Side chains at a nanobody interface with an archaeal nascent polypeptide-associated complex protein

A methionine near the end of a helix offers a greasy, flexible surface, and the starting nanobody rests two side chains against it. It belongs to our target, an archaeal nascent polypeptide-associated complex protein. Every structure and effect described here is a model's prediction, plausible but untested by experiment.

Target sequence: MVFNPRMSRRETERLLRRMGISMEELEGVEEVRIITNDKTIVVKAPQVLRLMASGTPIFQVTGEISEEGREVSVRSESKFTEEDVLFVAHQTGKTLEEARSALVGADGDLAKAILLLKS

Starting nanobody: QVQLQESGGGLVQAGGSLRLSCAASGSLGLILVWDWDRQAPGKQRELVATIAILGMTFYADSVKGRFTISRDNAKNTVYLQMNSLKPEDTAVYYCNALTVDAGNNFYYYWGQGTQVTVSS

Here is the predicted structure of the unmutated complex.
Amino acid sequence: MVFNPRMSRRETERLLRRMGISMEELEGVEEVRIITNDKTIVVKAPQVLRLMASGTPIFQVTGEISEEGREVSVRSESKFTEEDVLFVAHQTGKTLEEARSALVGADGDLAKAILLLKS
Amino acid sequence: QVQLQESGGGLVQAGGSLRLSCAASGSLGLILVWDWDRQAPGKQRELVATIAILGMTFYADSVKGRFTISRDNAKNTVYLQMNSLKPEDTAVYYCNALTVDAGNNFYYYWGQGTQVTVSS
């Protein structure tokens, strides 16, 4: 059995730096959101540790997890406009919500979105 | 709470091979680094090999090209494949792990060691 296994922050950083790994504890993080095609995982007020290993970032996110319904709309950064949504809805006879969902799934491609809704 | 258990040591003739294993048990956080150290009688403990979280590896010059460190993250296990063994590789081999837990506390664990003896 190895006793006293806890290392100080400074000792840990020194050991990691010898391996080309840097670390930073991110302060003031309000939330982390992981958006998937069927749900959003939310961690409120998490502890976040960032490691940089050979130029690759790794984040450890620790905290209470909640799940939200699917994030199907990215209105502020969409690859389509509200005019596109109206057009797709009009062409297919579907609701605006259905047309918007199809455009999200089609990555802003109007023809693909129309095809999805008519199939 | 956390225990490191080495296995695979033993007696082998020069030129032979051994594979060491080290499994971690207990409440383990994220493993950042695995090390293998060794200590021969009357000598200082020396680093043999290291594997870090993204698979980066480092080897002591004395073992480079002969030893290979690897890991199985799903089993929390590290391995040391030792080929072309020499009598000067005779030592007690220790595995070590640097971890971080959910509270961002860092821990360094070491095992009890496993004896490797290489006869001429």

Numbering is sequential along each chain, with no antibody scheme, which makes that methionine M19. Mutations are always in the binder, and the residues they touch are the target's. Each mutant is made from the baseline, the best design so far, and compared with it.

We begin with M56R/N105H. In CDR2, M56 lies against the target's I21 and A53, while N105 in CDR3 hydrogen-bonds to R6. The pair is predicted to be neutral and is not kept. Histidine preserves the bond to R6, and arginine only grazes M19, G20 and S54, so the methionine's packing seems dispensable here.

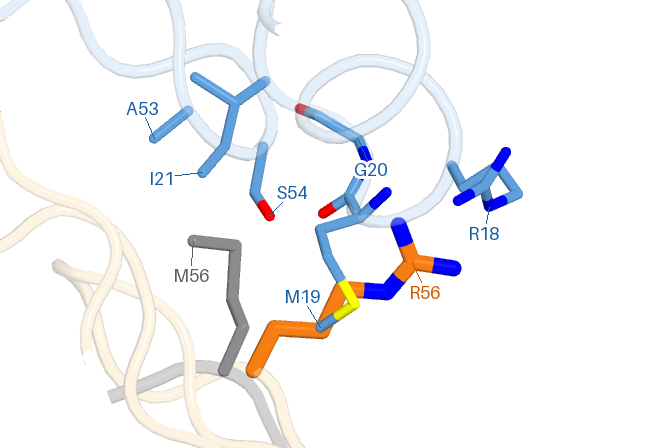
M56R beside target M19, G20, I21, A53 and S54, with the old side chain gray, the new one orange and target residues blue. In every panel, a dashed line is a polar contact in that particular model; a bond that most other predictions lack is treated as absent in the text.

D101Q/F106Y alters CDR3 twice. D101 just brushes the target's Q60, whereas F106 nestles among R9, T12, M23 and L49 and shares a backbone hydrogen bond with M7. This mutant comes out behind in the prediction. The model cannot place it reliably, so its contacts are unknown. Burying a hydroxyl in partly greasy surroundings may be costly, but the lost charge at 101 could also matter.

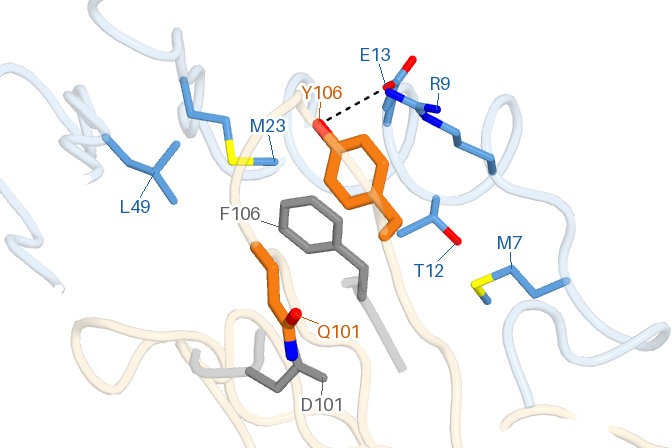
F106Y and D101Q, with target M7, R9, T12, M23 and L49.

In T50K/N104Y, CDR2's T50 starts against the target's M19, and CDR3's N104 hydrogen-bonds to E25 and Q60. Predicted affinity is much lower, and no dependable binding arrangement emerges. Lysine might bring a charge too near the methionine, or tyrosine might be too bulky for the asparagine's place.

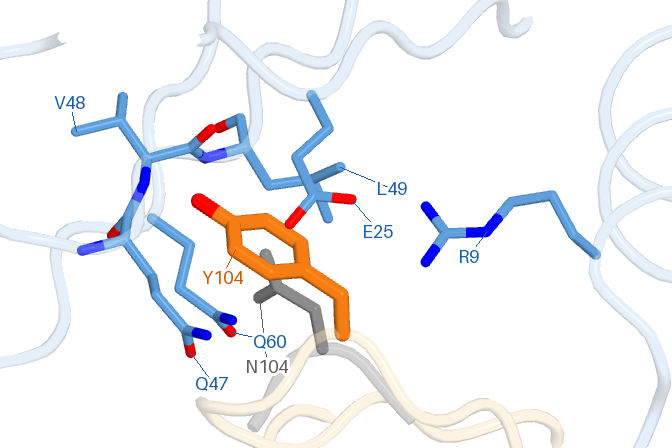
N104Y laid onto the earlier design's pose, near target R9, E25, L49 and Q60.

Next is F58E/Y108W. F58 in CDR2 touches the target's M19. Y108 in CDR3 rests on M7 and L15 and makes a backbone hydrogen bond with P5. The modelled interface is about as good as before, and the baseline stands. Glutamate stays against M19 and adds a salt bridge to R18, while tryptophan keeps the packing but loses the backbone bond. The binder's N104 and N105 also give up their bonds to Q60 and R6, so gains and losses may cancel.

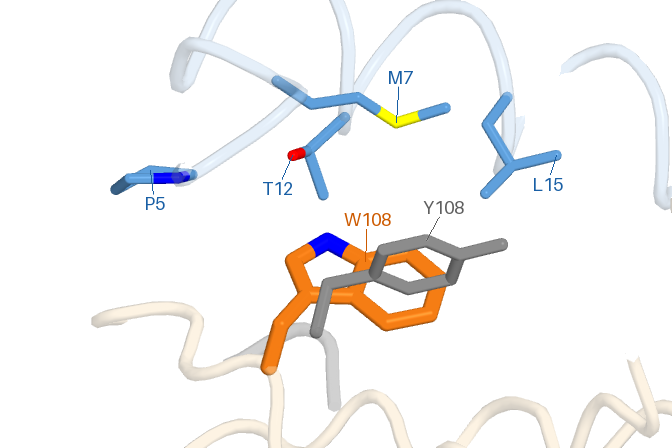
Y108W with target P5, M7, T12 and L15.

V33I/Y109M changes a CDR1 valine that skims the target's L16 and a CDR3 tyrosine that leans on P5. The prediction hardly moves, and neither mutation is retained. The longer isoleucine reaches L16 and M19, and the binder's D35 gains a salt bridge to R18. However, methionine only brushes N4 and the binder's L98 leaves T12, which suggests another even trade.

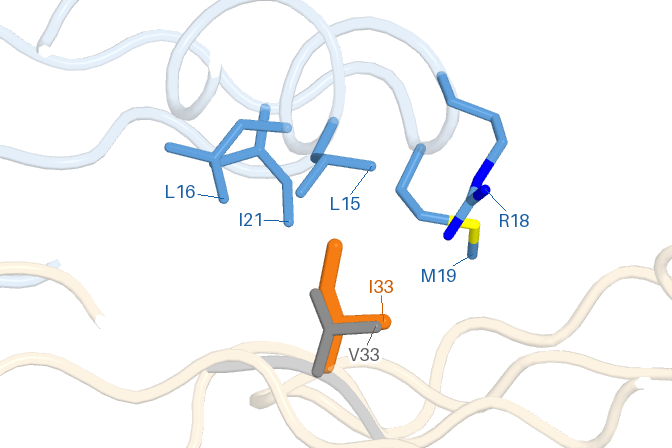
V33I with target L15, L16, R18, M19 and I21.

L32W/Y108E replaces a CDR1 leucine in faint contact with the target's L16 and L51, along with the tyrosine over P5, M7 and L15. The result is a predicted loss, with the binder's position uncertain. Glutamate is a poor chemical match for that nonpolar patch, though tryptophan at 32 could also be too large.

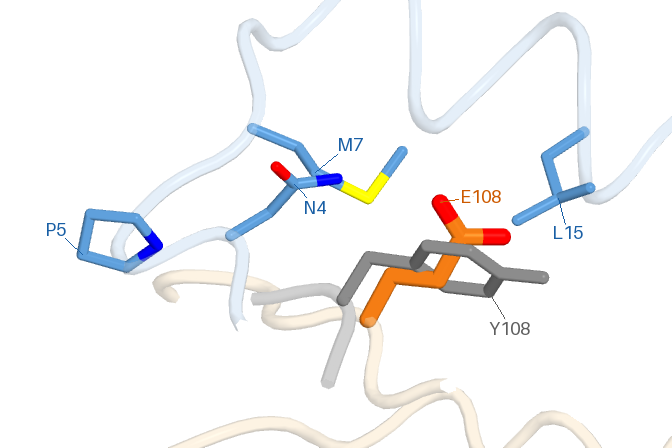
Y108E with target N4, P5, M7 and L15.

T50V/Y108I puts branched hydrocarbons in place of the threonine at the target's M19 and the tyrosine at P5, M7 and L15. The modelled interface deteriorates, leaving no trustworthy contacts to inspect. Perhaps position 108 needs a broad ring as well as hydrophobicity, or perhaps the threonine's hydroxyl is missed.

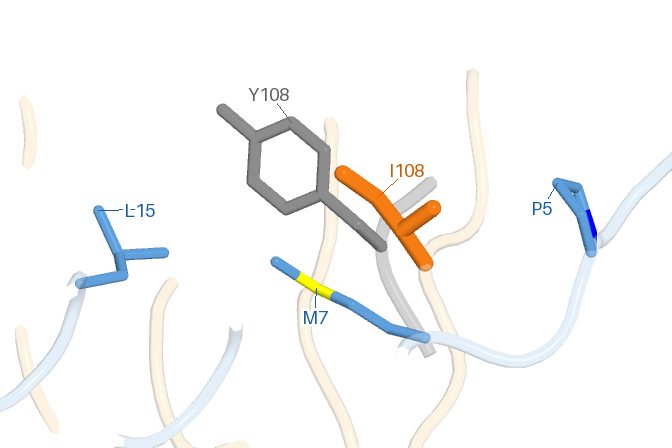
Y108I with target P5, M7 and L15.

In L30G/Y107H, CDR1's L30 has only a glancing contact with the target's Q60, and CDR3's Y107 lies along P5 and R6. The pair is predicted to be deleterious, and its placement is unresolved. Glycine could loosen CDR1, while the smaller, more polar histidine might cover the proline less well.

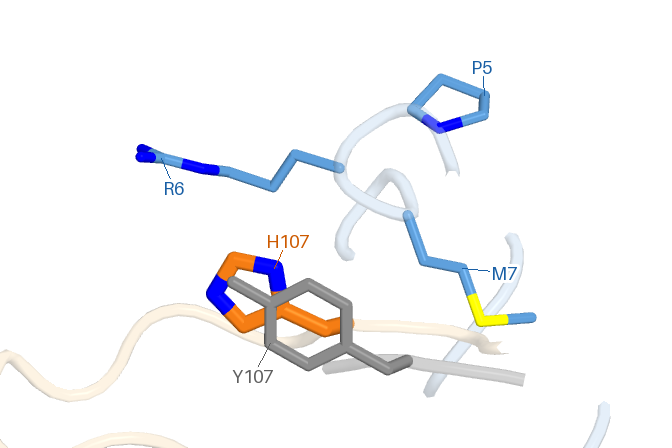
Y107H with target P5, R6 and M7.

T50L/Y108E returns to the threonine against the target's M19 and the tyrosine against P5, M7 and L15. Predicted affinity is lower, again without a reliable structure. Every mutant lacking a ring at 108 has fallen behind, whereas the tryptophan mutant holds level. That suggests an aromatic preference in this pose, although each carries a second mutation.

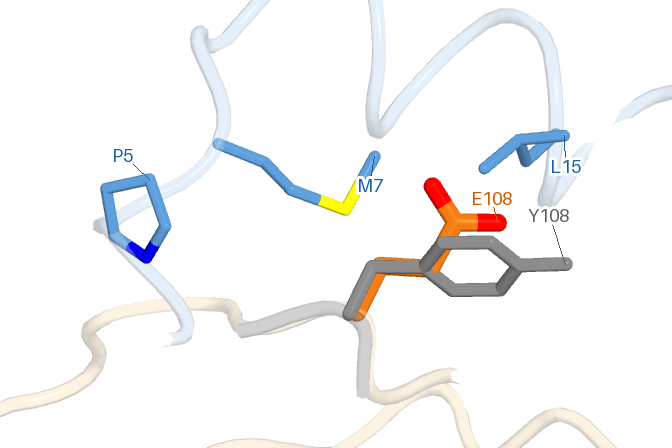
Y108E with target P5, M7 and L15.

L54F/A102N enlarges CDR2's L54, which sits on the target's T56 and I58, and CDR3's A102, which grazes Q47 and T62. It comes out behind in the prediction, and the model settles on no clear arrangement. Crowding at either position is plausible, but there are no contacts to confirm it.

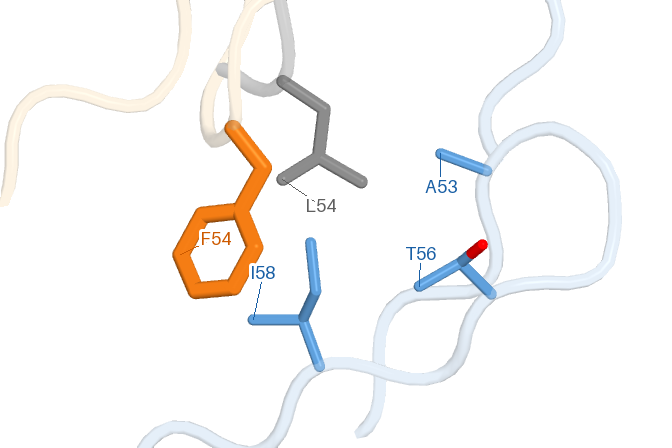
L54F with target A53, T56 and I58.

L54G/N104M removes that same leucine from the target's T56 and I58 and replaces the asparagine bonded to E25 and Q60. The modelled interface improves greatly, and this mutant becomes the baseline. The binder shifts its pose. M104 stretches across R9, M23, E24, E25 and L49, with a backbone hydrogen bond to R9, while G54 lightly touches A53 and S54. In CDR1, L30 now meets L51, and V33 meets F3 and M19. A flexible, nonpolar chain probably suits M23, L49 and the carbon stems of their charged neighbours, and glycine may give the binder room to move. The two effects cannot be separated.

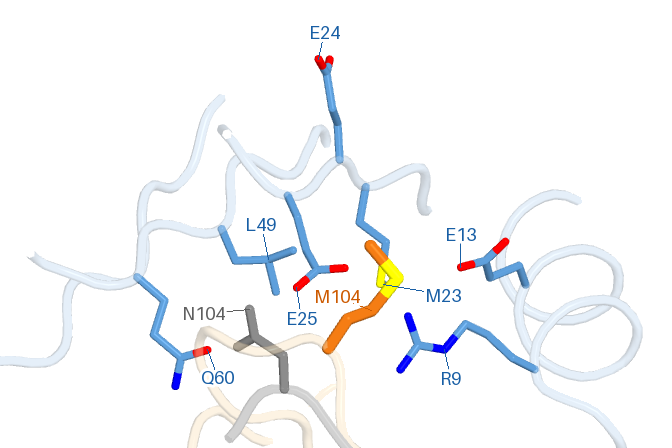
N104M with target R9, M23, E24, E25, L49 and Q60.

M56I/M104N acts on this new baseline, where M56 rests on the target's M19 and M104 spans R9, M23, E24, E25 and L49. The outcome is a large predicted loss. The pose shifts again, isoleucine contacts A53, and asparagine offers just a hydrogen bond to E25. CDR1 loses its packing with F3, L16 and L51. Since G54 is still present, the result supports a role for methionine at 104, although M56I may share the blame.

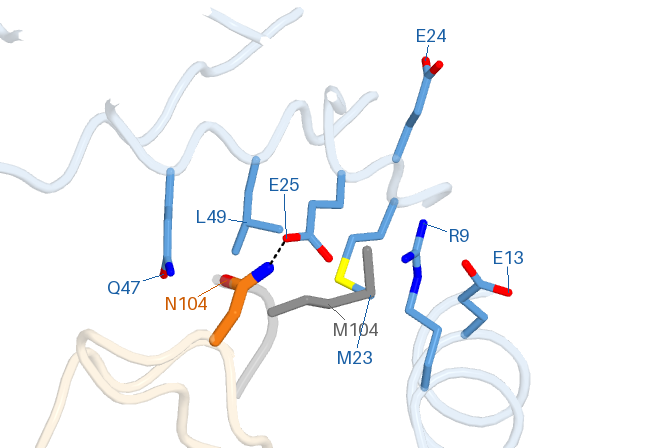
M104N with target R9, M23, E24, E25 and L49.

In N105V/F106L, N105 now only brushes the target's R9, while the ring of F106 lies among T12, E13, L16 and M23. Predicted affinity is far lower. Valine finds no stable partner, and leucine merely skims F3, T12, L16 and M23. The binder's V33 and L98 also leave F3, and N96 leaves M1. Leucine probably underfills the space against the helix, though valine could also alter the loop's shape.

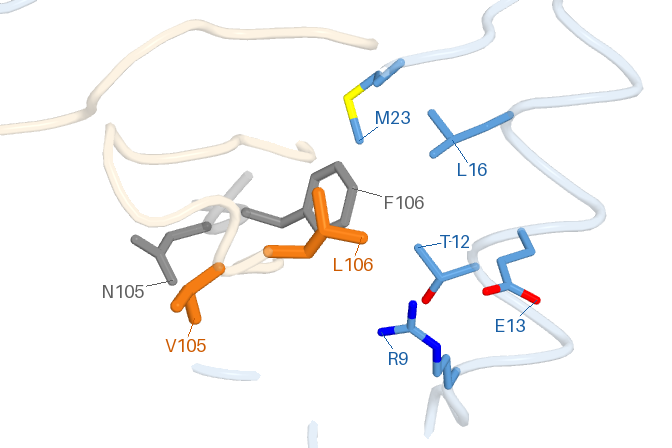
F106L and N105V, with target R9, T12, E13, L16 and M23.

M56F/L98M changes the CDR2 methionine on the target's M19 and a CDR3 leucine touching F3 and L16. The pair is predicted to be beneficial and is carried forward as the baseline. Phenylalanine stays on M19, while M98 keeps F3 and L16 and adds T12. The binder's G54 gains a backbone hydrogen bond to S54, and Y108 reaches M1, although V33, T50 and F58 all leave M19. Methionine's longer reach and a ring against M19 are both plausible contributors.

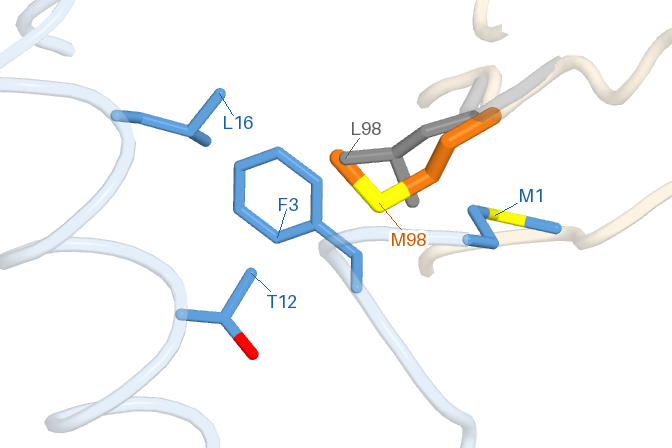
L98M with target M1, F3, T12 and L16.

A102T/M104W enlarges the alanine now against the target's Q47 and Q60, and the methionine across R9, M23, E24, E25 and L49. It comes out far behind in the prediction. Yet threonine hydrogen-bonds to Q47 and T62, and tryptophan keeps methionine's partners while adding E13. The binder's V100 does lose its backbone bond to Q60, so the extra bulk may pull CDR3 off that strand. The contacts do not readily explain so large a drop.

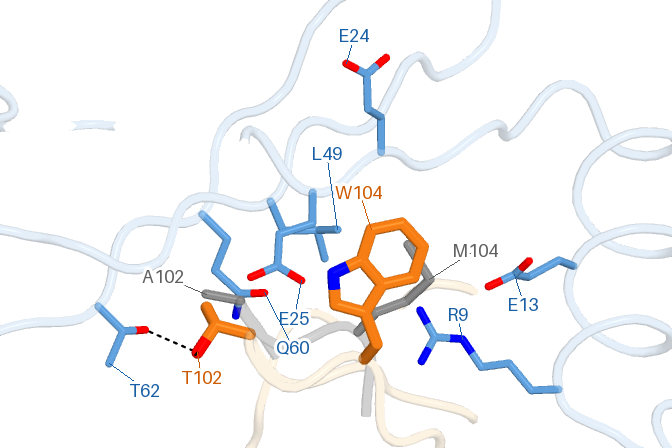
M104W and A102T, with target R9, E13, E25, L49, Q60 and T62.

G103M/Y109P changes two CDR3 residues with faint contacts, the glycine near the target's E25 and Q47 and the tyrosine near M1. The modelled interface deteriorates. Methionine settles against Q47 and the binder's A102 gains a backbone bond to Q60, but proline holds no contact and M104 leaves E24. Replacing glycine and introducing proline both restrict a backbone, which may distort the loop.

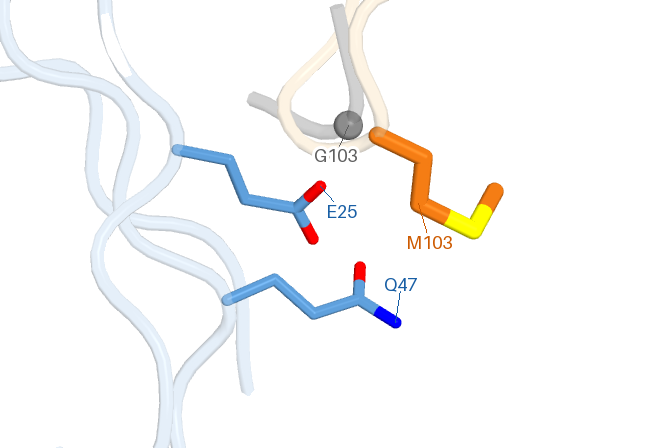
G103M with target E25 and Q47.

The best design overall therefore carries L54G/M56F/L98M/N104M. It comes out far ahead of the start in the prediction, though the model is only moderately confident of its interface.

Final nanobody: QVQLQESGGGLVQAGGSLRLSCAASGSLGLILVWDWDRQAPGKQRELVATIAIGGFTFYADSVKGRFTISRDNAKNTVYLQMNSLKPEDTAVYYCNAMTVDAGMNFYYYWGQGTQVTVSS

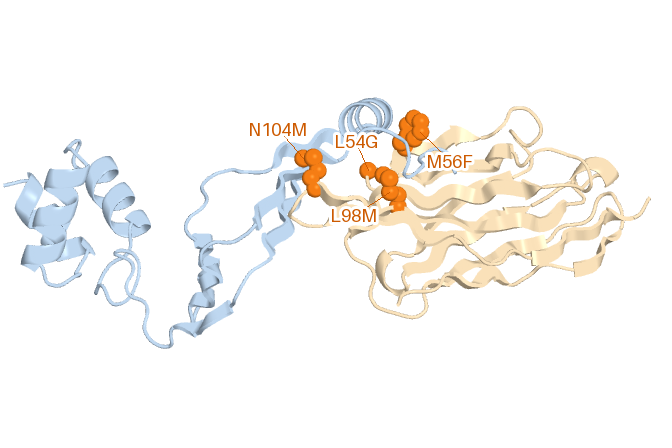
The final complex, with the target pale blue, the binder pale orange and the side chains that differ from the start as orange spheres.

The predictions favor a largely nonpolar CDR3 spread over the target's helix and neighbouring strands. They favor flexible methionines at binder position 104, across the target's M23 and L49, and at 98, against F3, T12 and L16. Phenylalanine suits 106, beside T12, L16 and M23, and an aromatic ring suits 108, along the target's N-terminus. The binder's V100 holds the backbone bond to Q60. In CDR2, the favored combination is glycine at 54, bonded to the target's S54, and phenylalanine at 56, covering M19.

The predictions disfavor mutants with asparagine or a bulky ring at 104, leucine or tyrosine at 106, or no ring at 108, as well as those that enlarge A102 or restrict the CDR3 backbone. Because mutations come in pairs, each preference remains an inference. Extra hydrogen bonds and salt bridges bring no assured predicted gain, and this target appears to reward nonpolar side chains of well-matched size and shape.